Side-chain replacements in a minibinder against an XRE family transcriptional regulator

The target is an XRE family transcriptional regulator from the Terrabacteria group, or possibly one domain of it.

Target sequence: MKDLRKLLGIRIKELRQELNMTQEQLAEIANIDIRTISNAECGATFPSKCLIDIADALKVKLPELFDFEHLKYDDTQKIEYIIEKLPSLTPQEIETVFRVVKAMR

Starting binder sequence: MFEIEFLSDNIARIDIETDSEEELYEYIGAVHRFLRFLGEGEGGTITLPLTDQTIELTIPPVEIVDAEADVTEEDGVLTITIEVEIRPLPPQ

Folding the sequences together gives this model.
Amino acid sequence: MKDLRKLLGIRIKELRQELNMTQEQLAEIANIDIRTISNAECGATFPSKCLIDIADALKVKLPELFDFEHLKYDDTQKIEYIIEKLPSLTPQEIETVFRVVKAMR
Amino acid sequence: MFEIEFLSDNIARIDIETDSEEELYEYIGAVHRFLRFLGEGEGGTITLPLTDQTIELTIPPVEIVDAEADVTEEDGVLTITIEVEIRPLPPQ
């Protein structure tokens, strides 16, 4: 399994891609050398002293960079988790999930 | 092994030692919950349930200033030290 640096790198990339940003754009907004961003995203380094600036550029609070729970699942495991949890959702939550999935097809 | 210790009013230290991927994810989940609690800035008591222990901390209102981590692996054992710099918030 990946250590903290790898997980953080995946999380940063995830958040950056949700905003449709390139590494160059993230580096510019955070006012950080692009190599720092690329090394952080590939898990080569932990970007100490840069975390608050990276979080700000990604429009999240710093703790959200440490949200890794979903990363322990591969696609098969994510599907199984969703199937297991669906019966416990409220009708409103089911409707939301249904509409999102339908929109993606 | 999972430990949280406040070294001062300005530094919280988290120590992780594990050779198990399952245990690593459990500990990192606790780190996330702890950091979210700190970042909310309201203070109070947080409980972090883990498989072999439950950690309960009472924390004054603080804000997170920065975090740094050291990660090493030796003989299949992963050691992670996280130091979180915090600043006490004024009484409200």

All structures and binding effects described here come from computation, and none is an experimental measurement.

Step 1. Replacing His32 with Lys in the binder's first helix is predicted to destabilize the complex relative to the starting design, which remains the reference. The histidine lies against target Phe66 and Asp67. Lysine forms a salt bridge with Asp67 and reaches Pro63 but leaves Phe66, while other contacts shift in both directions. The ion pair may be poor compensation for a ring packed against an aromatic side chain.

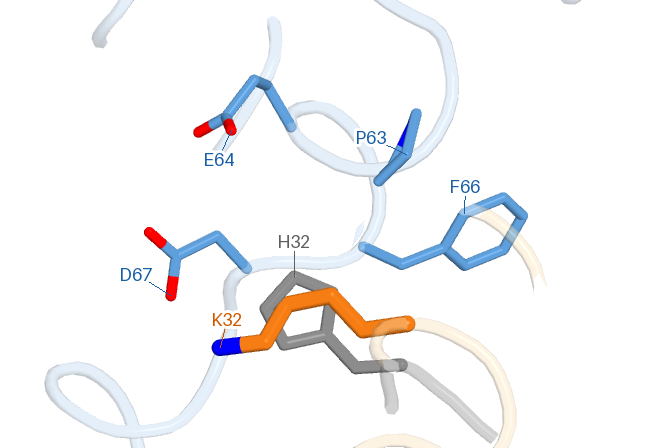
His32 to Lys beside target Pro63, Glu64, Phe66 and Asp67, with the old side chain gray, the new one orange and target residues blue. Throughout, dashed lines are the polar contacts of just the one model drawn; only those that persist from model to model count as bonds in the text.

Step 2. With Leu78 to Glu in binder strand 6, predicted affinity increases, and this design becomes the reference. Leucine only rests against target Asp3. Glutamate keeps that contact and adds a hydrogen bond to the backbone of target Leu4, which probably outweighs the cost of lying near the like charge of Asp3. Among other shifts, binder Leu24 gains contact with Asp3.

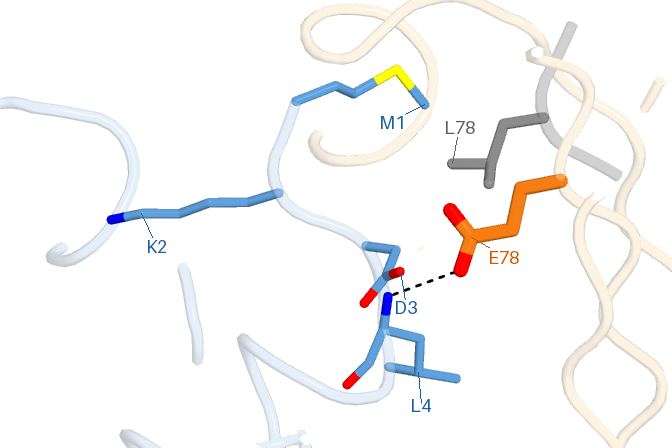
Leu78 to Glu, shown with target Met1, Lys2, Asp3 and Leu4.

Step 3. Ala67 to Pro, in binder strand 5, sharply reduces predicted binding and is discarded. Alanine only grazes target Ser48, Leu51 and Leu62, whereas proline sits against both leucines. Neighboring binder Asp66 gains hydrogen bonds to the target backbone, but binder Val31, His32 and Glu68 lose contacts. Proline restricts the backbone and lacks an amide hydrogen, so it may distort the strand enough to cancel the added packing.

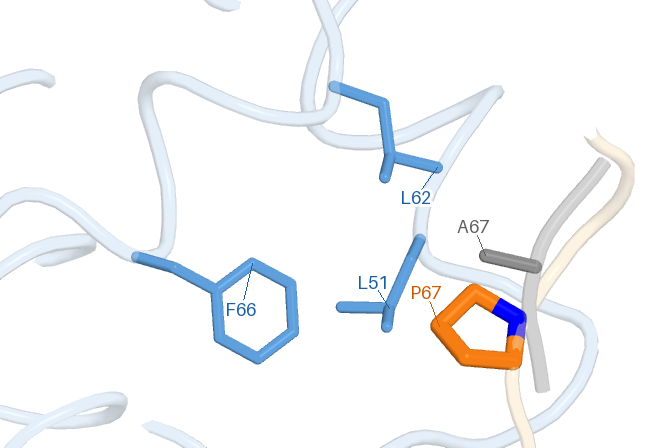
Ala67 to Pro, shown with target Leu51, Leu62 and Phe66.

Step 4. Ala69 to Met, in the same strand, is expected to give a much weaker binder and is not kept. The alanine touches target Phe46, and its backbone hydrogen-bonds to Ser48. Methionine extends to target Leu4 and Phe66 as well, but the Ser48 bonds disappear, as does the bond from the backbone of binder Val71 to target Arg5. The larger side chain apparently pushes the strand away from its hydrogen-bonding partners.

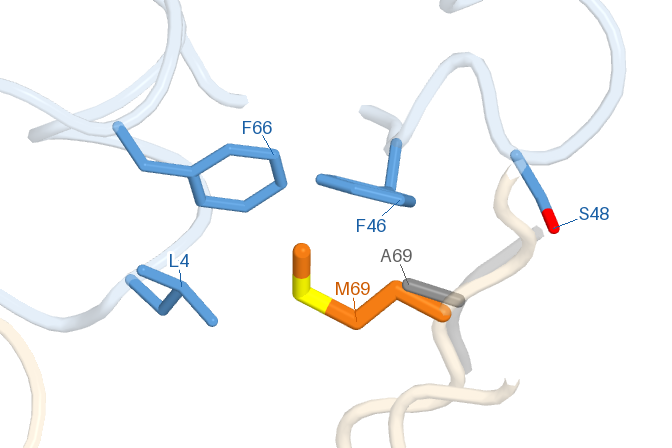
Ala69 to Met, shown with target Leu4, Phe46, Ser48 and Phe66.

Step 5. Predicted affinity decreases with Glu21 to Ala in binder helix 1, so glutamate stays. It makes only glancing contact with target Met1 and Lys2, while alanine settles against Met1. These contacts do not explain the loss, although removing a negative charge near Lys2 could contribute.

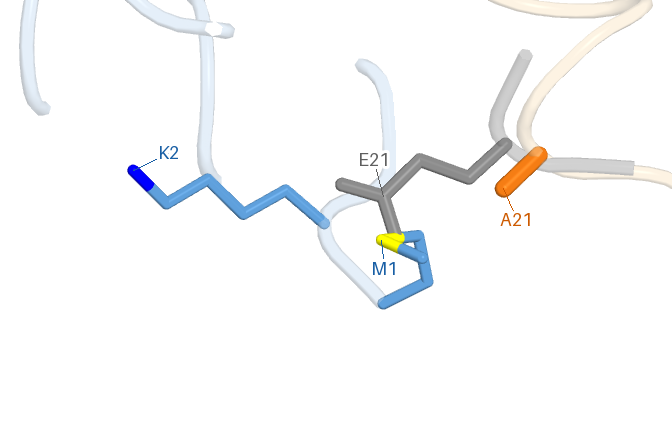
Glu21 to Ala, shown with target Met1 and Lys2.

Step 6. Ile28 to Met, in binder helix 1, is predicted to stabilize the complex and joins Glu78 in the new reference. Isoleucine contacts target Leu4 and Phe68, and methionine reaches Phe66 too. Binder Leu24 gains target Leu7, while binder Val31 loses Phe66. A side chain that does not branch next to the backbone, as isoleucine does, plausibly suits both the helix and this hydrophobic patch better.

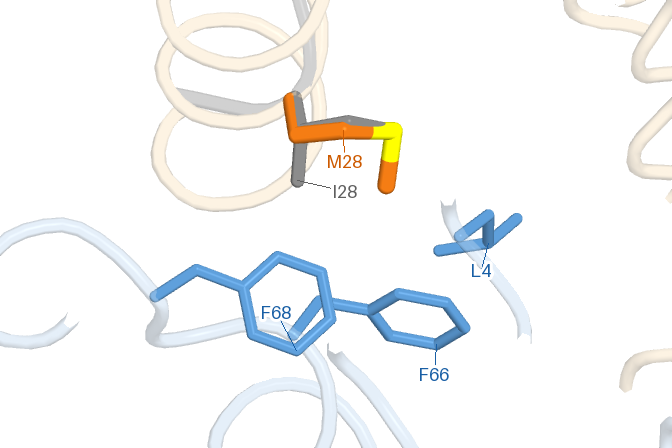
Ile28 to Met, shown with target Leu4, Phe66 and Phe68.

Step 7. Arg36 to Lys, further along that helix, leaves predicted binding unchanged, and arginine is retained. In the reference it lies against target Pro63, whereas lysine only brushes Pro63 and Glu64. The positive charge is conserved, and the closer packing seems to count for little.

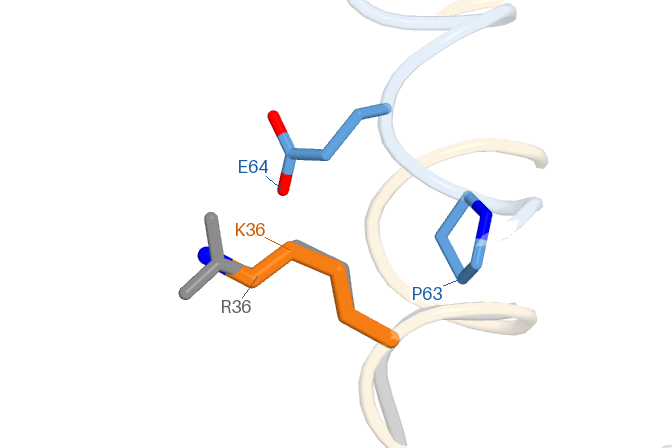
Arg36 to Lys, shown with target Pro63 and Glu64.

Step 8. Shortening Glu22 to Asp in binder helix 1 has no clear effect on predicted affinity, and the reference stands. Glutamate has no persistent contact with the target, and aspartate only skims target Lys72, as suits a position at the margin of the interface.

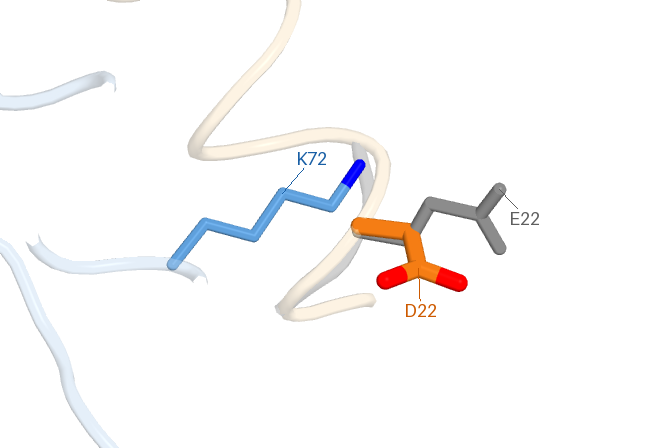
Glu22 to Asp, shown with target Lys72.

Step 9. Glu68 to Gln, in binder strand 5, is predicted to be neutral and is not adopted. Both side chains lie against target Lys49. Since removing the negative charge costs nothing evident, the contact probably depends little on charge attraction.

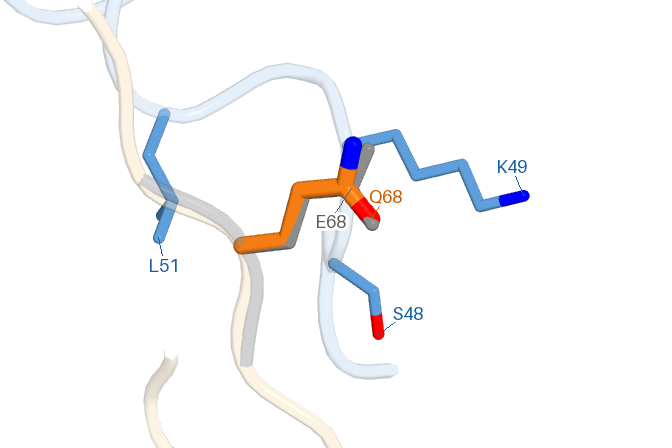
Glu68 to Gln, shown with target Ser48, Lys49 and Leu51.

Step 10. Leu24 to Asn, in binder helix 1, reduces predicted binding and is set aside. Leucine packs against target Asp3 and Leu7, and asparagine trades these contacts for a hydrogen bond to the Lys2 backbone. Along the helix, binder Tyr25, Met28 and His32 lose target Phe68, Phe66 and Pro63, respectively. The nonpolar leucine likely helps seat the whole helix.

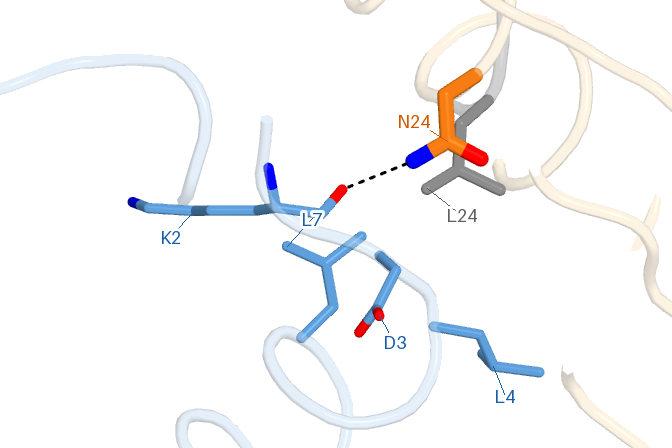
Leu24 to Asn, shown with target Lys2, Asp3, Leu4 and Leu7.

Step 11. With Glu68 to His in the binder, predicted affinity stays about level, and glutamate remains. Histidine rests on target Lys49 as glutamate and glutamine do, suggesting that this strand position accepts polar side chains of varied shape.

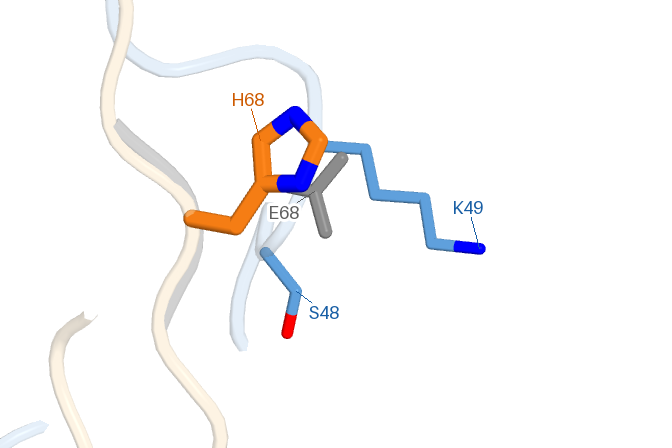
Glu68 to His, shown with target Ser48 and Lys49.

Step 12. Glu78 to Gln, in binder strand 6, is expected to bind about as well as the reference, which is kept. Glutamine preserves the contact with target Asp3 and the hydrogen bond to the Leu4 backbone. It removes the like-charge pairing at this position, although binder Glu73 now lies near Asp3. The advantage over leucine therefore seems to come from hydrogen bonding and not from charge.

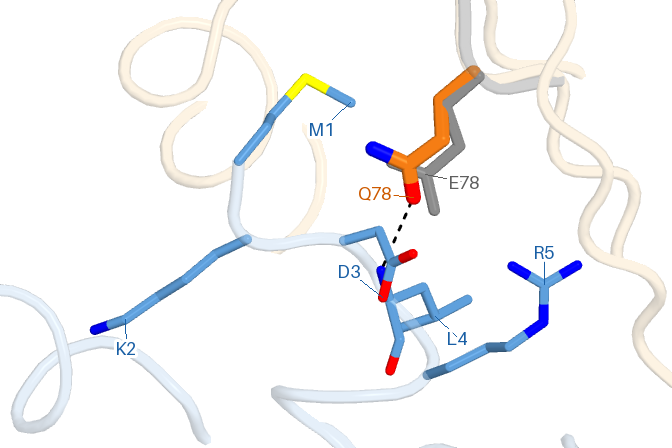
Glu78 to Gln, shown with target Met1, Lys2, Asp3, Leu4 and Arg5.

Step 13. Predicted binding is unchanged by Ile64 to Leu in binder strand 5, so isoleucine stays. It only grazes target Leu62 and Pro63 in the reference, while leucine packs against Pro63. This small rearrangement of nonpolar surface appears to add little.

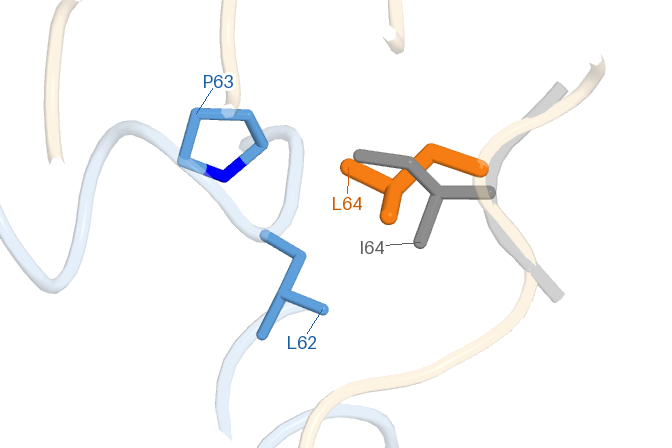
Ile64 to Leu, shown with target Leu62 and Pro63.

Step 14. Val65 to Met, at the next binder position, makes no clear difference to predicted affinity and is not carried forward. Both residues make only marginal contact with target Ile52, so the extra length finds no new partner.

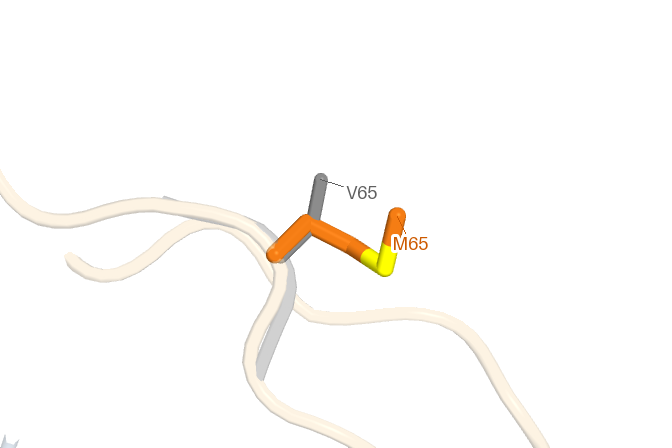
Val65 to Met, with no target residue near enough to be drawn.

Step 15. Met28 to Tyr, in binder helix 1, leaves the predicted stability of the complex about the same, and methionine is retained. Tyrosine keeps target Leu4 and Phe68, exchanges Phe66 for Leu7, and hydrogen-bonds to the backbone of Lys2 and Leu4. Binder Leu24 and Tyr25 give up contacts with target Asp3, Leu7 and Phe68 and pick up others with Met1 and Lys2. The gains and losses seem to balance.

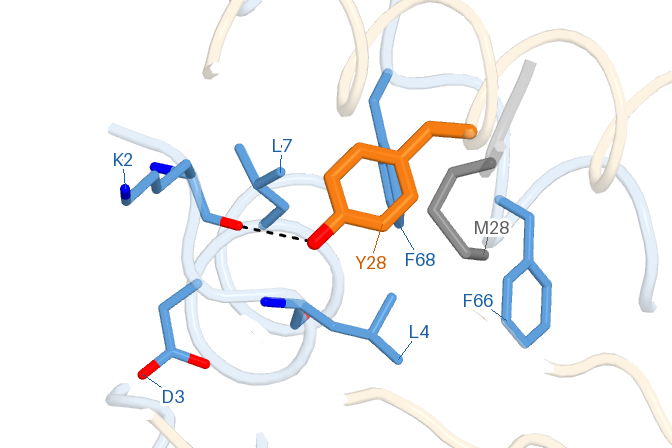
Met28 to Tyr, shown with target Lys2, Asp3, Leu4, Leu7, Phe66 and Phe68.

Step 16. Ile80 to Asp, in binder strand 6, is predicted to have little net effect and is not adopted. Both residues contact target Leu4. Binder Ile82 gains target Leu4 and Phe66, while binder Ala69 loses its backbone-to-backbone bond with Ser48, among other shifts. A charge beside a leucine would usually be costly, and the contacts do not clearly explain the tolerance.

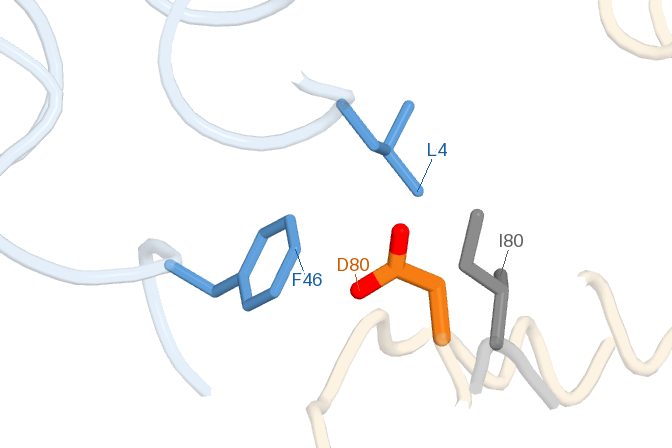
Ile80 to Asp, shown with target Leu4 and Phe46.

Step 17. Leu24 to Lys, in binder helix 1, is predicted to destabilize the complex severely, and leucine stays. Like asparagine, lysine leaves target Asp3 and Leu7 and bonds to the Lys2 backbone, and it also touches Met1. Binder Met28 loses target Phe66, and in strand 5 the Glu68 contact with Lys49 and the Ala69 backbone-to-backbone bond with Ser48 both go. The lost nonpolar packing is again the likely cause, here with disruption spreading to the strand.

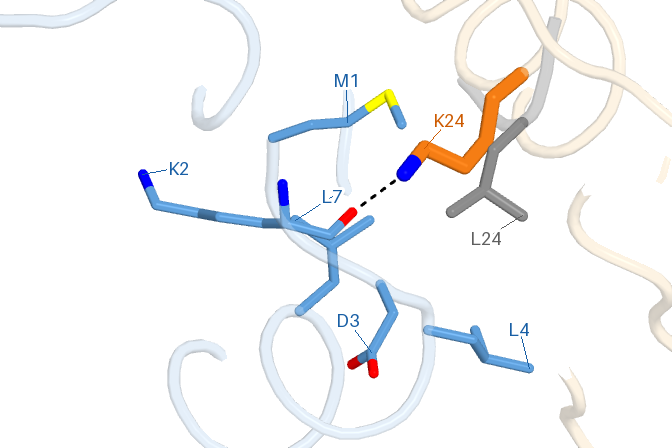
Leu24 to Lys, shown with target Met1, Lys2, Asp3, Leu4 and Leu7.

Step 18. For binder Met28 to Leu, predicted binding is essentially unchanged, and the reference holds. Leucine keeps target Leu4 and Phe68 and cedes Phe66 to binder Val31, while binder Leu24 and Tyr25 lose Leu7 and Phe68, respectively. Because leucine and tyrosine both match methionine without touching Phe66, that contact is unlikely to explain its advantage over isoleucine. What they share is the absence of a branch next to the backbone.

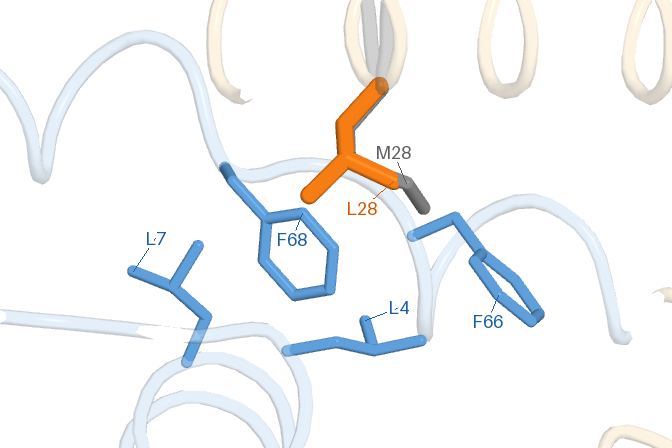
Met28 to Leu, shown with target Leu4, Leu7, Phe66 and Phe68.

The best design overall is that of step 6, carrying Leu78 to Glu and Ile28 to Met. It is expected to be a much stronger binder than the starting design, and its interface is predicted with confidence.

Final binder sequence: MFEIEFLSDNIARIDIETDSEEELYEYMGAVHRFLRFLGEGEGGTITLPLTDQTIELTIPPVEIVDAEADVTEEDGVETITIEVEIRPLPPQ

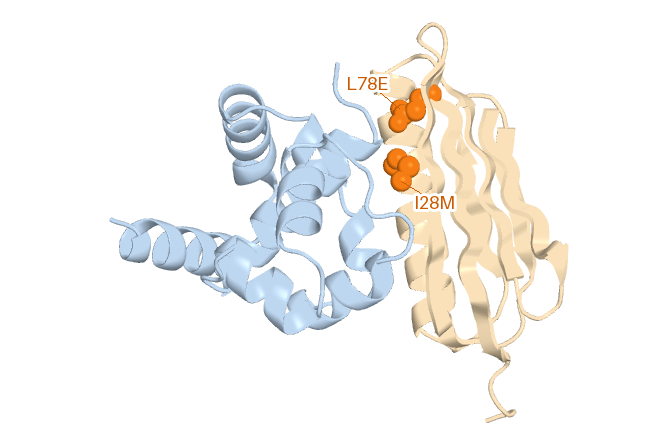
The final complex, with the target pale blue, the binder pale orange and the side chains that differ from the start as orange spheres.

Against this target, the predictions favor a binder helix that covers the nonpolar surface of target Leu4, Leu7, Pro63, Phe66 and Phe68. On that helix, they favor leucine over polar residues at position 24, Met, Leu or Tyr over Ile at 28, histidine over lysine at 32, and glutamate over alanine at 21. Binder Tyr25 and Leu35 also pack extensively in the model but were not varied. In the strands, the predictions favor small alanines at 67 and 69, with the backbone of 69 free to bond to target Ser48, and Glu or Gln at 78 to bond to the target Leu4 backbone. Binder positions 22, 36, 64, 65, 68 and 80 tolerate the replacements tried. The changes to avoid, by these predictions, are above all proline at 67, bulk at 69 and lysine at 24, each of which adds local contacts while disturbing others along the interface.